A nanobody against a peptidoglycan recognition family protein from Bacilli

A site built from helices and a loop, with hydrocarbon side chains interspersed among polar groups, poses a problem of exchange. Covering nonpolar surface releases water favorably, but a polar group that loses its water needs a new partner. Here a nanobody faces such a site on a peptidoglycan recognition family protein from Bacilli.

Target sequence: MFEQRGYSTSSGNPRGVVIHDTGNENSTISSEVSYMKQNYSSTRVFVHTFIDNQQIINIADTKYMAEGAGPYANPYFVQFEMPHEYTAASFANQLGNAAYYTAYILKQNNLPVTKGTKDGGGTVWTHAMISNYLGGTDHEDPISYWSTAARKLFGTTYNINNFVELVQAYYNQM

Starting nanobody: QVQLVESGGGLVQAGGSLRLSCAASGSISLWLVTGWYRQAPGKQRELVAAIFHVGGPNYADSVKGRFTLSRDNAKNTVYLQMNSLKPEDTAVYYCNVITNEEYWGQGTQVTVSS

Predicted starting complex, target first:
């Protein structure tokens, strides 16, 4: 279903991870997976993996690049989507699953845990950071989702620095 | 594996206090979430208080100012200090800890008489 193209890295392996949120209210992980599969022929958009509070669903082989974050990211990164969560437990479980998955991908590819940087280095990126630092796309996810959910459910802020720390914690246990 | 054991529940008159404890067994190197939920008969389980891996404790509106969540890392124990108890606080209280997996305690009954 999804077109299989190799990464543009010298190793042929991904050099990091890009994090998305789906942007839809009240959708399920299965409906988001179905939507992406059904619409790929017209949109040409897909990610490797969807992650909610209960499941990590891989829909495309991470040996090949995805098409979710524009031409300056797609050839280099494993990409996953976070459908929205609405309770303290489900949001926390989702972040744990996402951070664990990110750590797993990085460890499997012999990559360190580092935040993406304006010069293009680093292994952990949000779609928003791709847009703002690399270009070729104009999405700001998951900034609004993370900040809104963390404030509403836990009374705190949540951003990429917090997520990278969580990824590092799981990575160190592997 | 982590096992969570709640204690400290019981019967108390309105206006009284109870301190719930949740002892975690096993080695915990990362506490993603530490918290308490409660479930009254015929109602859905609801969040009472939680600490996320960033920030301080967060409380349901119905318990703000009366309940205090804390954690003793040396003892691997989470506490819920419940003051100014009301009959509406009557419920089974469940400890919740999230690490790389989610854990729940068996529950401890709190009954507040008028």
């Amino acid at each position: 279903m999804f077109e299989q193209r190799g990464y543009s890295t010298s190793s042929g392996n991904p050099r990091g991870v890009v994090i998305h949120d789906t942007g839809n209210e009240n959708s399920t992980i299965s409906s988001e997976v179905s939507y992406m599969k059904q619409n790929y022929s017209s949109t040409r958009v897909f990610v490797h993996t969807f992650i909610d509070n209960q499941q990590i669903i891989n829909i495309a082989d991470t040996k090949y690049m995805a098409e979710g974050a524009g031409p300056y990211a797609n050839p280099y990164f494993v990409q996953f989507e976070m459908p929205h969560e609405y309770t303290a437990a489900s949001f926390a479980n989702q972040l744990g699953n996402a951070a664990y998955y990110t750590a797993y991908i990085l460890k499997q590819n012999n990559l360190p845990v580092t935040k993406g940087t304006k010069d293009g280095g680093g292994t952990v990126w949000t779609h928003a950071m791709i847009s703002n630092y690399l270009g070729g796309t104009d999405h700001e996810d998951p900034i609004s989702y993370w900040s809104t959910a963390a404030r509403k459910l836990f009374g705190t802020t949540y951003n990429i620095n917090n997520f990278v720390e969580l990824v590092q914690a799981y990575y160190n246990q592997m | 594996q982590v096992q969570l054991v709640e204690s400290g529940g019981g019967l108390v008159q309105a206006g009284g206090s109870l301190r719930l404890s949740c002892a975690a067994s096993g080695s915990i190197s990362l506490w993603l979430v530490t918290g308490w939920y409660r479930q009254a008969p015929g109602k859905q389980r609801e969040l009472v208080a939680a600490i996320f891996h960033v920030g301080g404790p967060n409380y349901a509106d119905s318990v703000k100012g009366r309940f205090t969540l804390s954690r003793d890392n040396a003892k691997n124990t989470v506490y819920l200090q419940m003051n100014s108890l009301k009959p509406e606080d009557t419920a089974v209280y469940y400890c919740n800890v999230i690490t790389n997996e989610e854990y729940w305690g068996q529950g401890t009954q709190v009954t507040v008489s008028s």

All structures are computed, and every outcome is an assessment of a modelled interface rather than a measurement. Residues are numbered sequentially along each chain, not by an antibody convention. Each trial makes one mutation in the nanobody and is compared with the parent sequence, the best design up to that point. The starting design has no reliably predicted binding mode.

Trial 1. Changing histidine 53 to arginine, in CDR2, gives a nanobody that is predicted to bind worse. Arginine is longer and carries a full positive charge, but neither version settles into a credible complex, so no contact explains the difference. His53 stays.

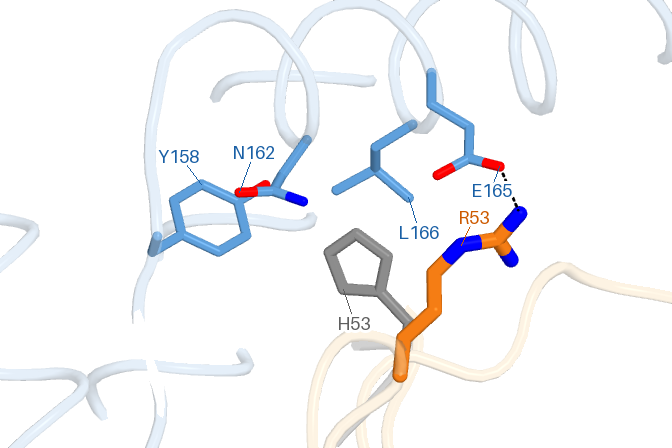
Histidine 53 to arginine, with the old side chain in gray, the new in orange, and target residues Tyr158, Asn162, Glu165 and Leu166 in blue. In every panel, a dashed line is a polar contact in that particular model; some don't hold up in repeat predictions, and the text doesn't count them.

Trial 2. With valine 54 to serine, also in CDR2, the design is predicted to bind better. A credible complex now appears, in which Ser54 hydrogen-bonds to the target's Asn162 and Glu165 and rests against the latter. A hydroxyl suits these polar neighbors, but without a dependable earlier structure the gain cannot be assigned to those bonds. Ser54 enters the parent sequence.

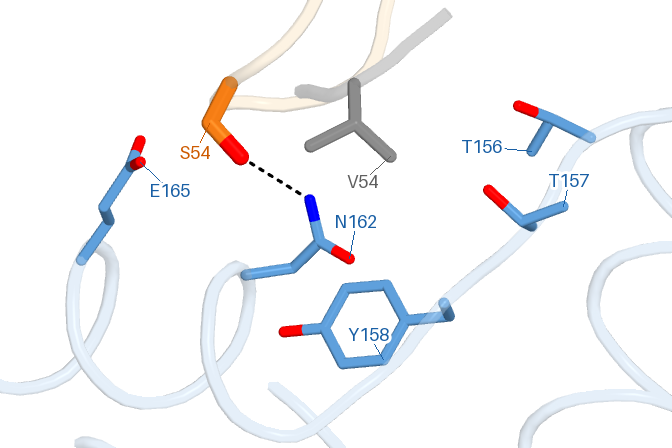
Valine 54 to serine, with target residues including Asn162 and Glu165.

Trial 3. The mutation histidine 53 to aspartate is predicted to bind far worse. His53 lies against the target's Leu166, whereas with aspartate the binding mode becomes uncertain again. Since arginine also fares poorly, this hydrophobic neighbor may prefer a largely neutral ring to a charge of either sign. Histidine is retained.

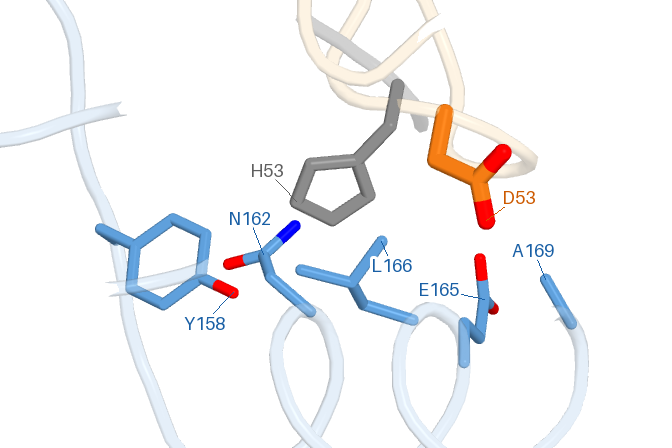
Histidine 53 to aspartate, with target residues including Glu165 and Leu166.

Trial 4. After phenylalanine 52 to leucine, in CDR2, the nanobody is predicted to bind better. The phenyl ring touches the target's Phe154 and Tyr158; leucine keeps both and adds Ala92 and Leu95. The smaller, branched side chain probably fits this nonpolar patch more closely. The mutation is carried forward, although the nanobody's Ser54, Ile98 and Glu102 lose packing against the target's Glu165, Ala92 and Ala89, respectively.

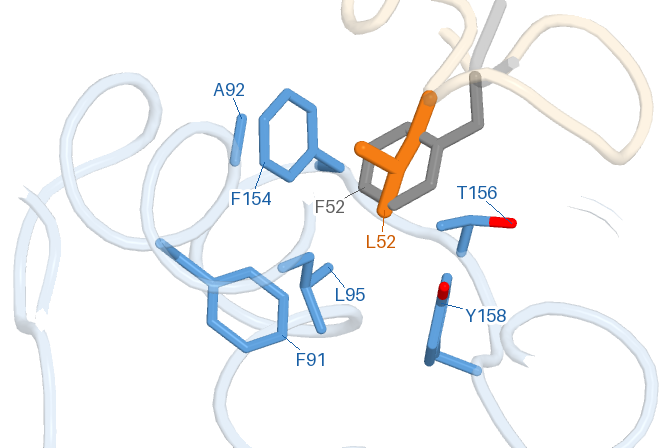
Phenylalanine 52 to leucine, with target residues including Ala92, Leu95, Phe154 and Tyr158.

Trial 5. Mutating asparagine 58 to glycine, in CDR2, yields a design that is predicted to bind better. Asn58 sits against the target's Gly155, while glycine only grazes the loop from Phe154 to Thr156. Nearby, the nanobody's Gly56 gains a backbone hydrogen bond to Thr156, and its Ser54 returns to Glu165 and shifts its bond with Asn162 to that residue's backbone. Removing the side chain may let the two loops settle together. Gly58 is kept.

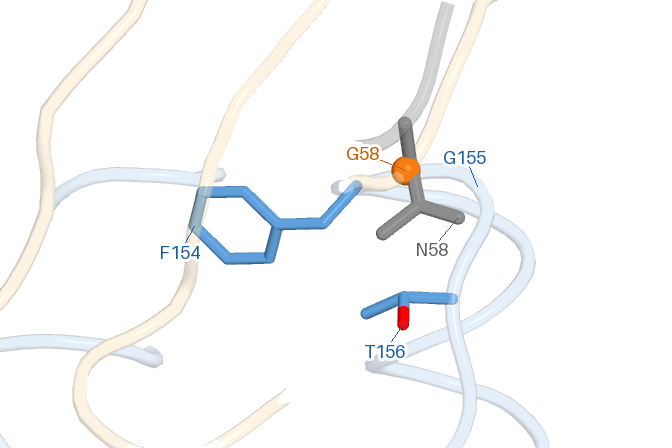
Asparagine 58 to glycine, with target residues Phe154, Gly155 and Thr156.

Trial 6. The CDR1 variant leucine 32 to glutamine is predicted to bind far worse. Leucine covers the target's Gly96 and Leu166. Glutamine gives up that packing for a hydrogen bond to Tyr170, and the nanobody's Ser54 loses its bond to the Asn162 backbone. The new polar contact apparently cannot repay these losses, and Leu32 remains.

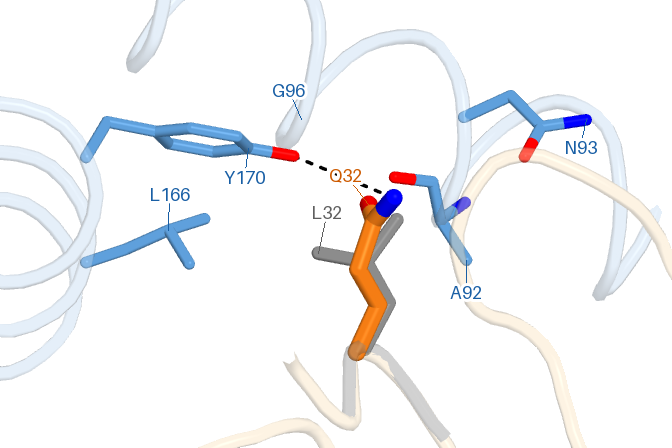
Leucine 32 to glutamine, with target residues including Gly96, Leu166 and Tyr170.

Trial 7. With glycine 55 to serine, in CDR2, the nanobody is predicted to bind better. Glycine merely brushes the target's Asn162, whereas serine nestles against Thr156, and the nanobody's Leu52 gains packing on Phe91 and Ala92. A small side chain may fill spare room and steady the loop. Ser55 joins the parent sequence.

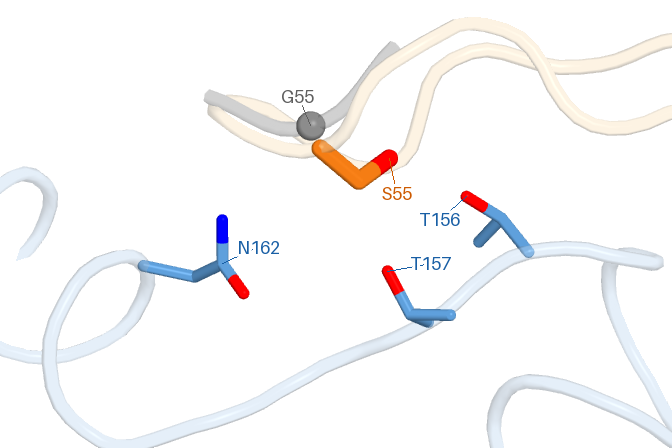
Glycine 55 to serine, with target residues Thr156, Thr157 and Asn162.

Trial 8. Changing glycine 58 to threonine produces a variant that is predicted to bind far worse. Where glycine scarcely meets the target, threonine hydrogen-bonds to the Phe154 backbone and presses on Gly155 and Thr156. However, the nanobody's Ala50 parts from Phe154, and its Leu52 from Phe91 and Ala92. Taken with the asparagine result, this suggests that a side chain here disturbs the seating of CDR2. Gly58 stays.

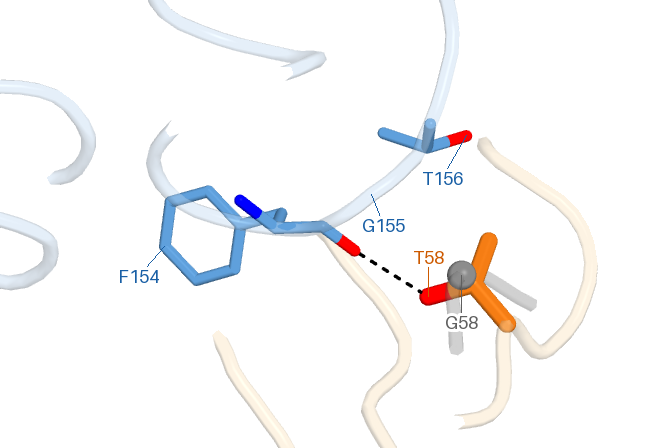
Glycine 58 to threonine, with target residues Phe154, Gly155 and Thr156.

Trial 9. The mutation serine 29 to threonine, in CDR1, leaves predicted binding about the same. Both residues hydrogen-bond to the target's Gln173 through their own backbone, which probably explains why an extra methyl group matters little. The parent sequence keeps serine.

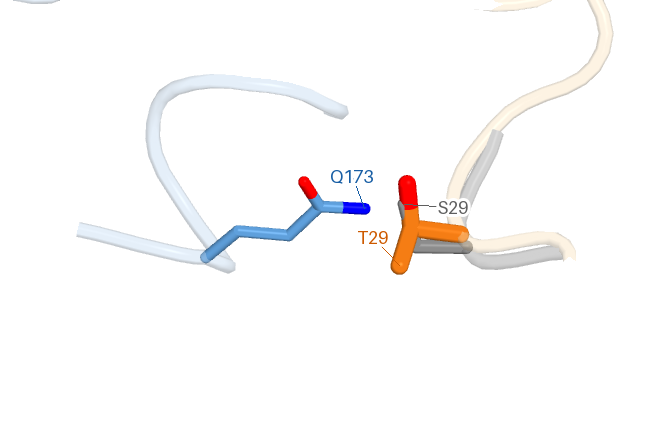
Serine 29 to threonine, with target residue Gln173.

Trial 10. With glycine 56 to serine, in CDR2, the design is predicted to bind about as well as before. The backbone hydrogen bond to the target's Thr156 survives, and the hydroxyl adds no contact. Glycine appears dispensable here, but the mutation is not adopted.

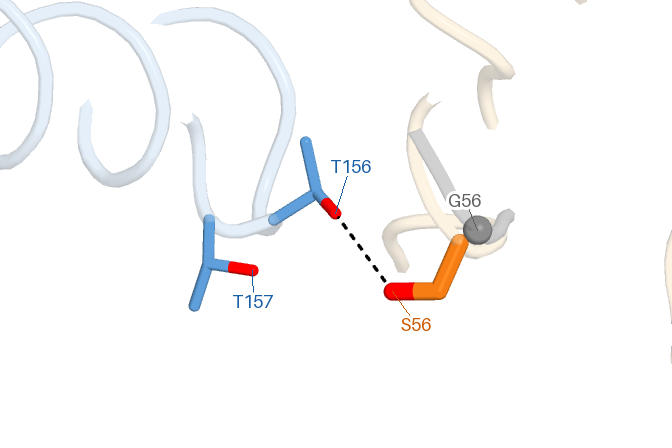
Glycine 56 to serine, with target residues Thr156 and Thr157.

Trial 11. Exchanging valine 33 to threonine, in CDR1, makes little difference to predicted binding. Both side chains lean on the target's Phe154. They are nearly identical in shape, which seems to count for more than the added polarity. Val33 is retained.

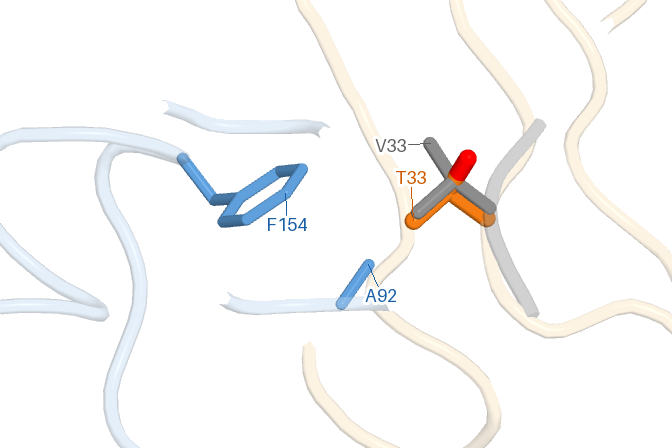
Valine 33 to threonine, with target residues Ala92 and Phe154.

Trial 12. The CDR1 variant leucine 30 to aspartate is predicted to bind about equally well. Leucine lies across the target's Leu166, Ala169 and Tyr170, while aspartate only skims Gln173, and the nanobody's Ala50 loses contact with Phe154. The contacts do not explain why these losses cost so little. Leu30 stays.

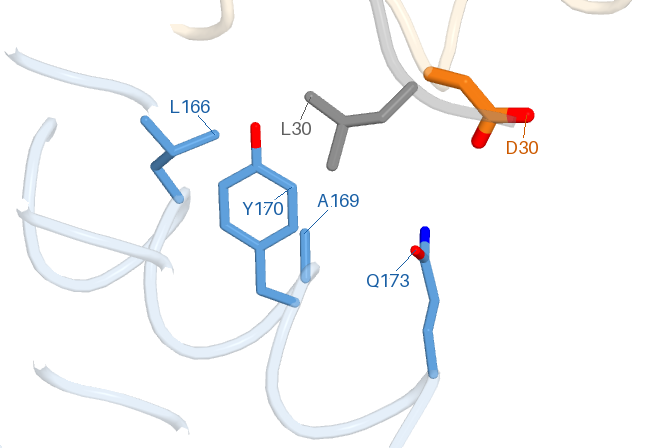
Leucine 30 to aspartate, with target residues Leu166, Ala169, Tyr170 and Gln173.

Trial 13. After serine 54 to asparagine, predicted binding is essentially unchanged. Asparagine preserves serine's bond to the target's Asn162 backbone and its packing on Glu165, then adds packing on Asn162 and a hydrogen bond to Glu165. The new bond may simply replace one made with water. Serine remains.

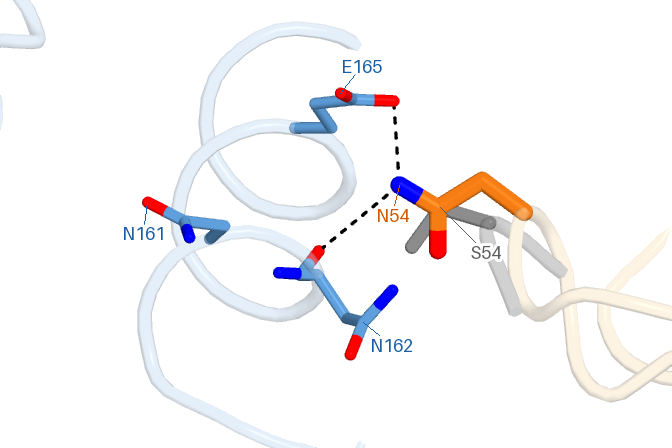
Serine 54 to asparagine, with target residues Asn161, Asn162 and Glu165.

Trial 14. With serine 55 to arginine, the nanobody is predicted to bind worse. Serine touches only the target's Thr156; arginine hydrogen-bonds to Thr156 and Thr157 and extends to Tyr158 and Asn162. Meanwhile the nanobody loses the Gly56 backbone bond to Thr156 and the packing of Leu52 on Phe91. The long side chain seems to win its contacts at its neighbors' expense, and Ser55 is kept.

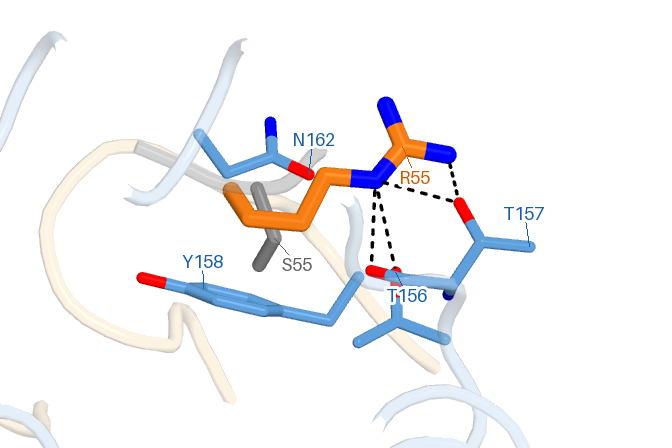
Serine 55 to arginine, with target residues Thr156, Thr157, Tyr158 and Asn162.

Trial 15. The mutation leucine 30 to methionine has no clear effect on predicted binding. Methionine covers the same target residues, Leu166, Ala169 and Tyr170, while the nanobody's Leu32 gains Ala92 and its Ala50 loses Phe154. As aspartate is also tolerated, this position appears undemanding. The parent sequence is unchanged.

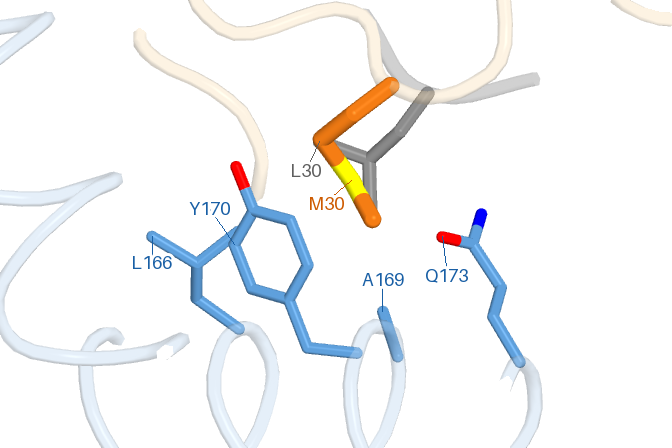
Leucine 30 to methionine, with target residues including Leu166, Ala169 and Tyr170.

Trial 16. Reverting serine 54 to valine gives a design that is predicted to bind about the same. Valine forfeits the hydrogen bond to the target's Asn162 backbone but packs against Asn162 and Glu165. Serine's earlier advantage therefore seems to depend on context, perhaps fading once other CDR2 mutations support the interface. Ser54 stays.

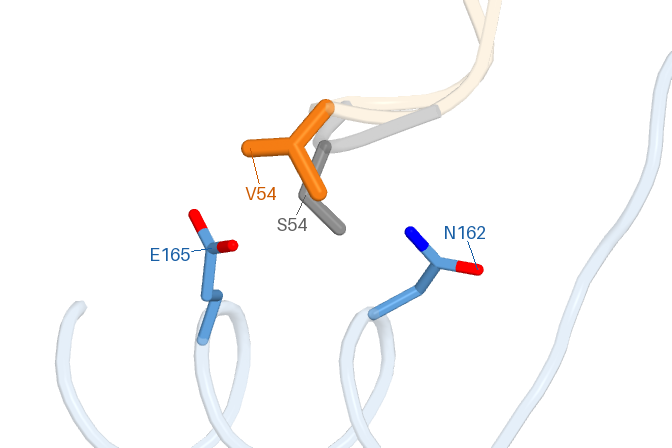
Serine 54 to valine, with target residues Asn162 and Glu165.

The best design overall is the one reached in trial 7, with four CDR2 mutations: phenylalanine 52 to leucine, valine 54 to serine, glycine 55 to serine and asparagine 58 to glycine. It is predicted to bind far better than the starting nanobody, and its interface is modelled with confidence.

Final nanobody: QVQLVESGGGLVQAGGSLRLSCAASGSISLWLVTGWYRQAPGKQRELVAAILHSSGPGYADSVKGRFTLSRDNAKNTVYLQMNSLKPEDTAVYYCNVITNEEYWGQGTQVTVSS

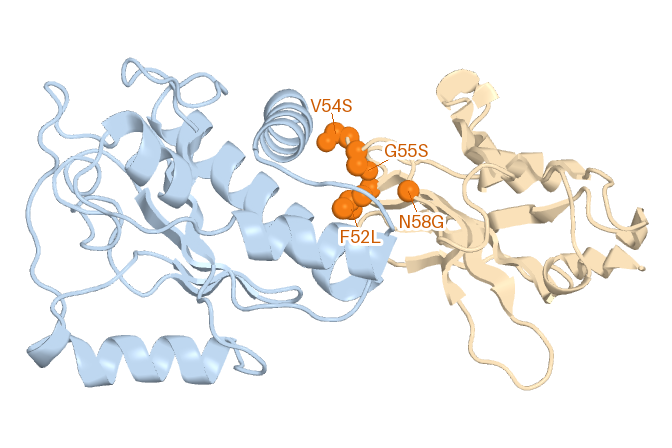
The whole final complex, with the target in pale blue, the nanobody in pale orange, and side chains that differ from the start as orange spheres.

For this target, the predictions favor a well-seated, largely nonpolar center. The nanobody's Leu52, preferred to phenylalanine, meets the target's Phe91, Ala92, Leu95, Phe154 and Tyr158. Its Leu32 covers Gly96 and Leu166, and its His53 also rests on Leu166. The nanobody's Val33, Ala50 and framework Leu47 gather around Phe154, and Ile98 of CDR3 touches Ala89, although of these four only position 33 is tested.

Beside the target's loop, the predictions favor small residues: serine at nanobody position 55, glycine at 58, and glycine or serine at 56, whose backbone bonds to Thr156. Positions 29, 30, 33 and, in the improved design, 54 tolerate the alternatives tried. The changes to avoid are a charge at 53, a polar amide at 32, a long side chain at 55 and added bulk at 58. In these models, an extra hydrogen bond does not compensate for disturbing the packing around it.